# Fitting a minibinder to RNA polymerase subunit omega

This site on DNA-directed RNA polymerase subunit omega, from Lactobacillaceae, mixes nonpolar helix surfaces with charged side chains and exposed loop backbone. A binder has to cover the greasy patches without stranding polar groups away from water.

Target: MRITYPSIDDLLEKVDSRYSLSVLAAKRAHQLEAGDPSALKIFKCDKAVGQALEEIEAGKVTVDLSIEA

Starting minibinder, 77 residues: SIEGLSPEERRHAAGLRETVRFARREGDSPRDALAAFLEIAEMSAGEDPAFNATLIDLLRRVLASPELFEEIAREAQ

None of these binders has been made or tested; all structures and binding effects are predictions. Each candidate is compared with the parent, the best design so far. Mutations always belong to the binder.

## Along the two helices

Q: E26, in the binder's first helix, rests against target V23. Is E26Q an upgrade over the parent?

A: No, it is predicted to be a sideways move, and E26 stays. Glutamine keeps that contact and adds target I67, so the negative charge seems dispensable here.

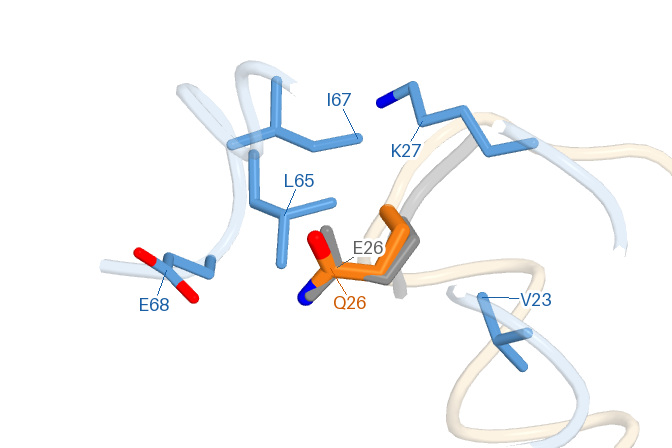
E26Q, with the old side chain gray, the new one orange, and target residues including V23, K27 and I67 blue. Each close-up shows one of several predicted models, with close polar atoms joined by dashes; some don't hold up in repeat predictions, and the text doesn't count them.

Q: S44, in the binder's second helix, has no steady partner. Is S44Y an upgrade?

A: Yes, a predicted upgrade, and it becomes the parent. Tyrosine lies against target T4, P6, I8 and L11 and hydrogen-bonds to the P6 backbone. Binder E47 also gains a hydrogen bond to target T4, and binder E26 a salt bridge to target K27. The ring probably covers nonpolar surface while its hydroxyl anchors it.

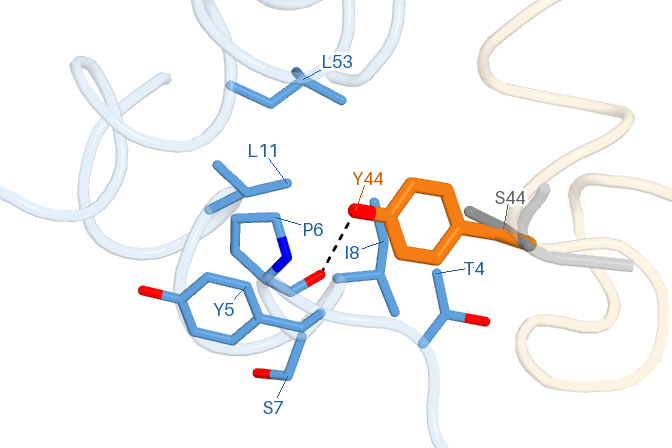
S44Y beside target T4, P6, I8 and L11.

Q: Binder D32, E39, I40 and F51 respectively meet target H30, V49, S22/L53 and I8/R18. Would D32T, E39F, I40W and F51D together disrupt binding?

A: Yes, predicted binding is severely disrupted. No reliable placement emerges, and no single mutation can be blamed.

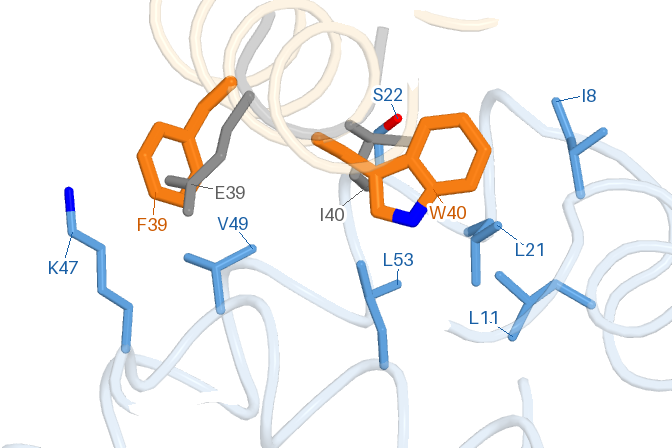
I40W and E39F near target S22, V49 and L53.

Q: Binder Y44 spans target T4, P6, I8 and L11. How does Y44N change binding?

A: It erodes predicted binding. Asparagine hydrogen-bonds to the target I8 backbone but loses the ring's packing, and binder M43 and E47 lose hydrogen bonds to target T4. A small polar group apparently cannot replace the ring.

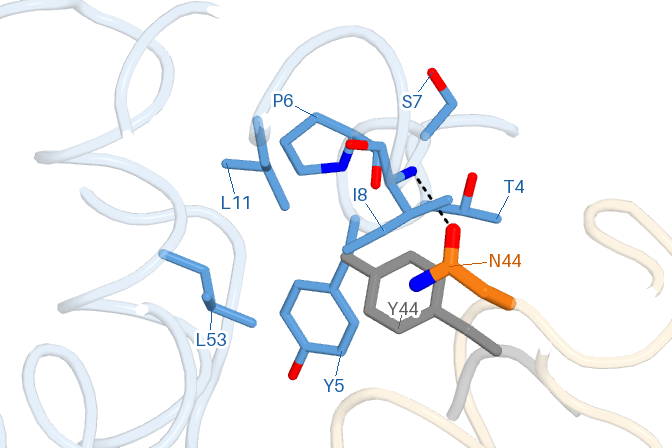
Y44N beside target T4, P6 and I8.

Q: Binder T19 only grazes target Y19, S22 and V23. Would T19W bind more weakly than the parent, or more strongly?

A: Far more weakly, the prediction says, with no dependable bound arrangement. Tryptophan may be too large for the gap between the helices.

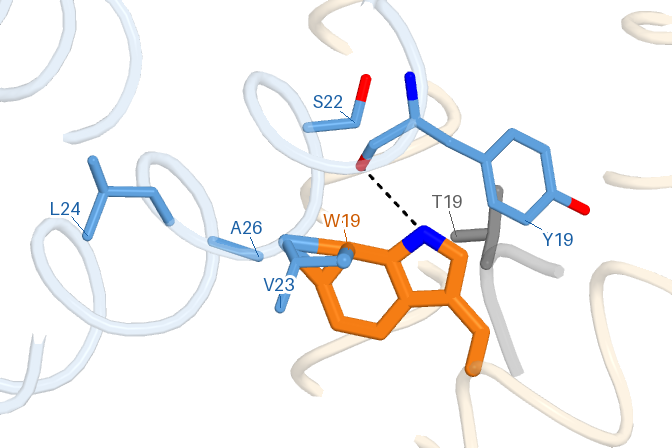
T19W facing target Y19, S22 and V23.

Q: Binder G15 and T19 skim target Y19, while binder M43 meets target T4/L53 and binder Y44 covers the patch around target P6. Is combining G15V, T19S, M43H and Y44Q an upgrade over the parent?

A: No, it is a large predicted downgrade, and the binder's placement is uncertain. Losing the tyrosine plausibly contributes, though its share cannot be separated.

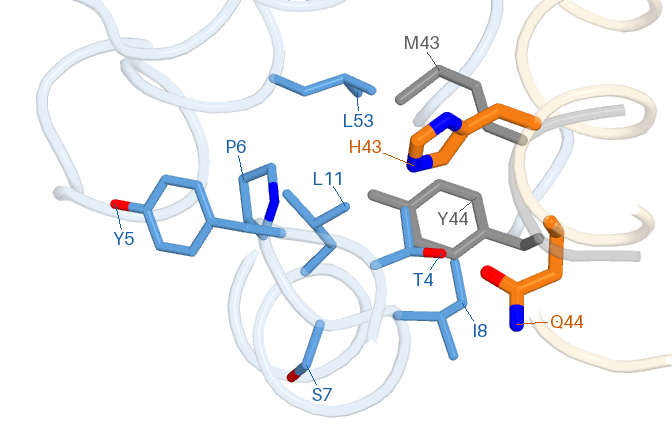
Y44Q and M43H, overlaid on the parent's pose, near target T4, P6 and L53.

## The binder's loop and the helix faces

Q: Binder loop residue E47 hydrogen-bonds to the backbone and side chain of target T4. Is E47P an upgrade?

A: No, a steep computed downgrade, without a trustworthy pose. Proline cannot make glutamate's hydrogen bonds and may also restrict the loop's shape.

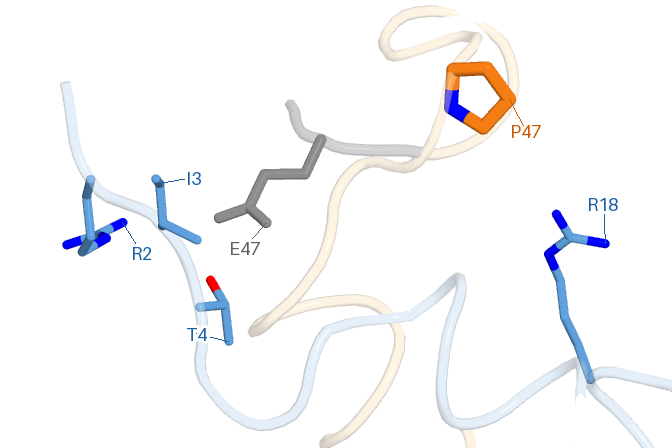
E47P, overlaid on the parent's pose, near target I3 and T4.

Q: Binder T19 brushes target Y19, and binder D28, A36 and Y44 contact target K27, A26 and the P6 patch, respectively. Would T19Y, D28E, A36I and Y44L disrupt binding?

A: Yes, modelled binding suffers badly, and no clear placement remains. Crowding or loss of the tyrosine could be responsible, but neither is isolated.

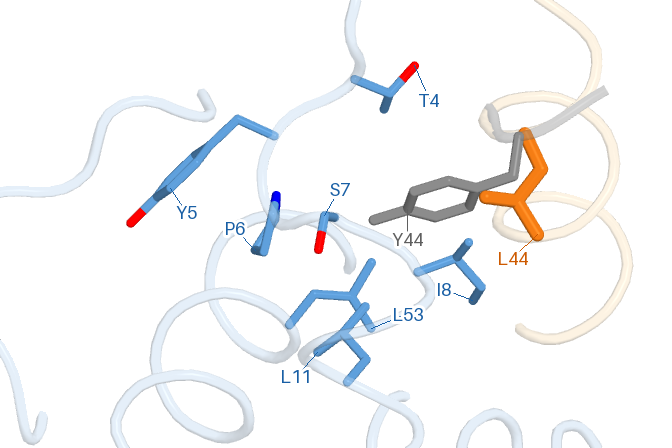
Y44L, overlaid on the parent's pose, near target P6, I8 and L11.

Q: Binder F22 leans on target S20, V23 and L65. Would F22I bind more weakly or more strongly?

A: Much more strongly, by prediction, making it the new parent. Isoleucine keeps target S20 and V23 and trades L65 for Y19. The salt bridge to target K27 passes from binder E26 to D28. The compact, branched side chain may let the helices sit together more snugly.

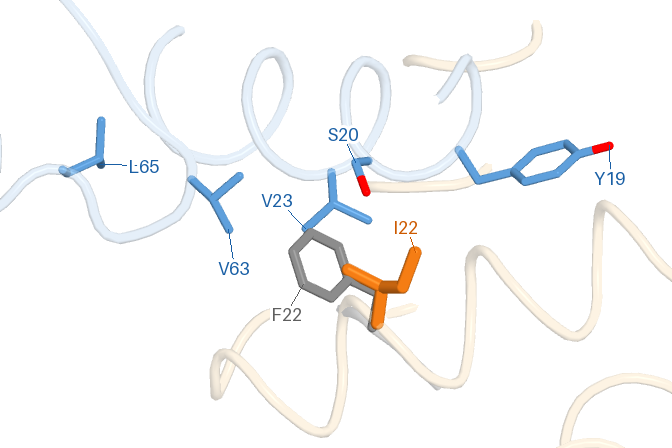
F22I beside target Y19, S20, V23 and L65.

Q: Binder Y44 combines ring packing with a hydrogen bond to target P6. Is Y44W an upgrade over the parent?

A: No, a major downgrade is predicted. Tryptophan reaches target I8, L11 and L53 but loses that bond, and binder E47 loses its bonds to target T4. The patch seems to need tyrosine's shape and hydroxyl more than extra aromatic bulk.

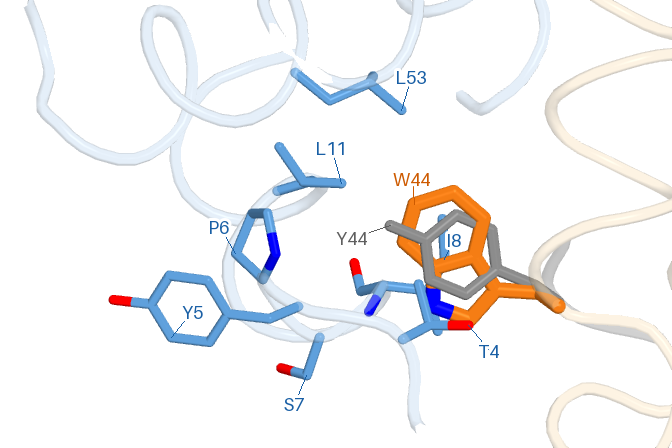
Y44W near target P6, I8, L11 and L53.

## The target's central helix

Q: Binder A23, F37 and E39 touch target V23, Y19/S22 and V49, respectively, while binder D32 now just grazes target A26. Is combining A23V, D32N, F37L and E39K an upgrade?

A: No, a large downgrade in the model. The mutated residues keep their partners, so their own contacts do not explain it. Binder E18 and I22 lose target Y19, and I22 also loses target V23, suggesting that the first helix shifts.

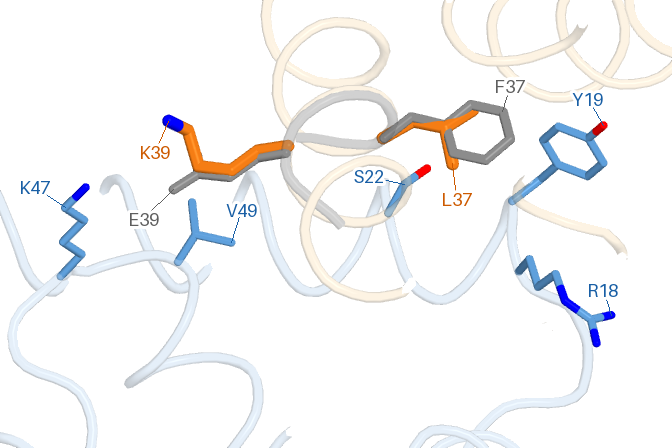
F37L and E39K near target Y19, S22 and V49.

Q: Binder E26 lightly touches target K27, with which binder D28 forms a salt bridge. Binder A36 meets target A26, and binder F37 meets target Y19/S22. Would E26H, D28V, A36V and F37Y disrupt binding?

A: No, they enhance predicted binding, and all four carry forward. Histidine makes a backbone hydrogen bond with target K27 and touches L65. Binder V28 covers target V23 and K27, binder V36 nestles among target S22, A25, A26 and V49, and binder Y37 keeps the old ring's partners. Broader nonpolar packing may outweigh the lost salt bridge, though the credit belongs to the set.

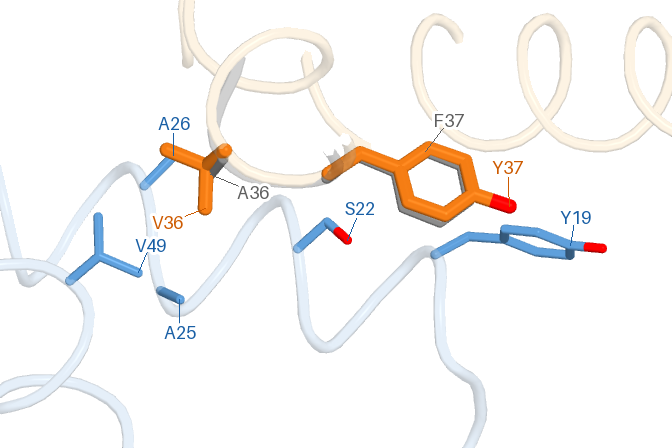
A36V and F37Y beside target Y19, S22, A25, A26 and V49.

## Around target I8 and Y19

Q: Binder F51 lies against target I8 and R18. How does F51D change binding?

A: It erodes computed binding. Aspartate finds no steady partner, and binder Y44 and D48 lose some packing, although I40 and M43 gain some. Removing the ring probably uncovers nonpolar surface.

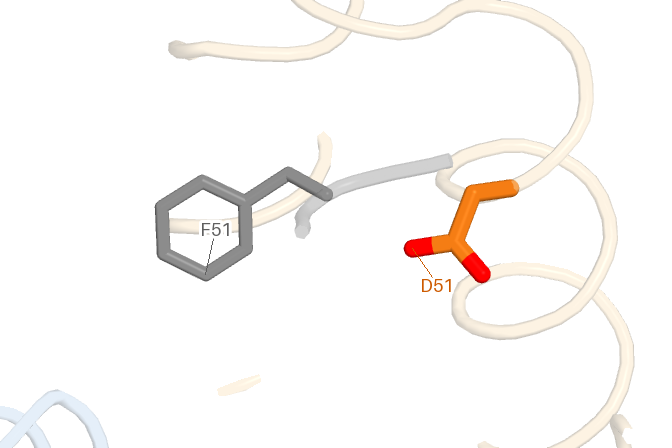
F51D, with the parent overlaid on the candidate's pose.

Q: Binder G15 scarcely reaches target Y19. Would G15E bind more weakly or more strongly?

A: Probably neither; the predictions are roughly equal, and glycine stays. Glutamate touches and hydrogen-bonds to target Y19, but binder H26 loses its bond to target K27, perhaps cancelling the gain.

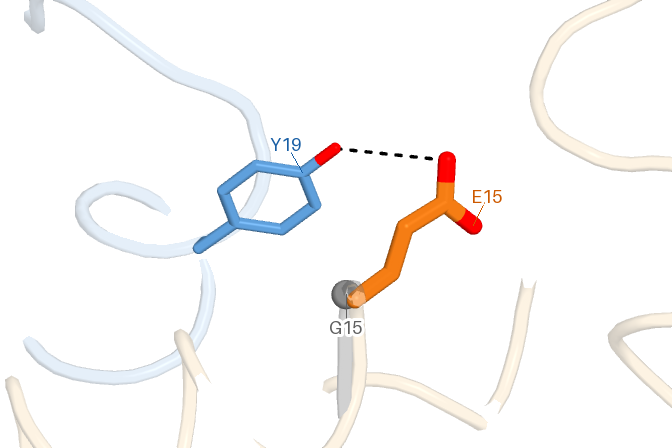
G15E beside target Y19.

Q: Binder E18, A23, E39 and D48 contact target Y19, V23, V49 and I8, respectively, and D48 also forms a salt bridge with target R18. Is combining E18K, A23G, E39Y and D48Q an upgrade over the parent?

A: No, the model shows a sideways move, so the parent stands. Lysine and tyrosine keep the old partners, glycine nearly loses target V23, and glutamine swaps the salt bridge for a hydrogen bond to target D9. Binder Y37 picks up target R18. Gains and losses appear to balance.

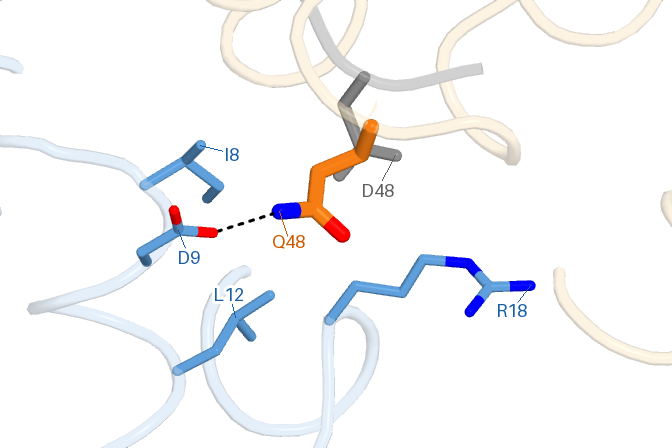
D48Q near target I8, D9 and R18.

Q: Binder T19 skims target Y19/V23, and binder V36 sits by target A25/A26. Binder Y44 and E47 hydrogen-bond to target P6 and T4. Is combining T19V, V36A, Y44A and E47P an upgrade?

A: No, a predicted downgrade. Valine meets target Y19, but binder A36 loses target A25, binder A44 keeps only target I8, and proline touches target T4 without hydrogen bonds. A looser hold on the target's loop is a likely cause, although this combination retains a defined pose despite the proline.

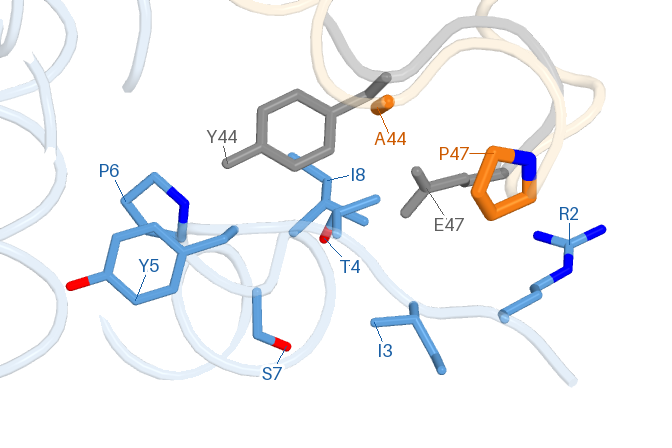
Y44A and E47P near target T4, P6 and I8.

## What the target wants

The best design overall carries F22I, E26H, D28V, A36V, F37Y and S44Y. It is predicted to bind far better than the start, with a confidently modelled interface.

Final sequence: SIEGLSPEERRHAAGLRETVRIARRHGVSPRDALAVYLEIAEMYAGEDPAFNATLIDLLRRVLASPELFEEIAREAQ

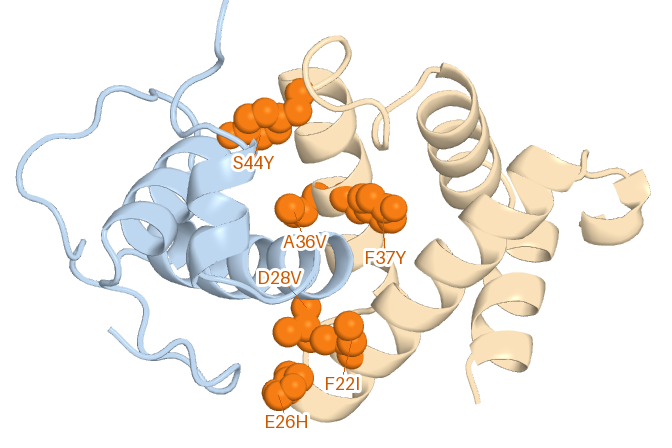
The final complex, with the target pale blue, the binder pale orange and side chains that differ from the start as orange spheres.

The predictions favor tyrosine at binder position 44, covering target I8 and L11 while bonding to the P6 backbone, with binder M43 and E47 holding target T4. They favor compact, branched isoleucine at binder position 22 against target Y19 and V23, and a nonpolar ring at 51 against target I8 and R18. Binder H26, V28, V36 and Y37 are favored as a group along the central helix.

The changes tried singly at binder positions 15 and 26 make little predicted difference. The predictions argue against asparagine or tryptophan at 44, tryptophan at 19, proline at 47 and aspartate at 51.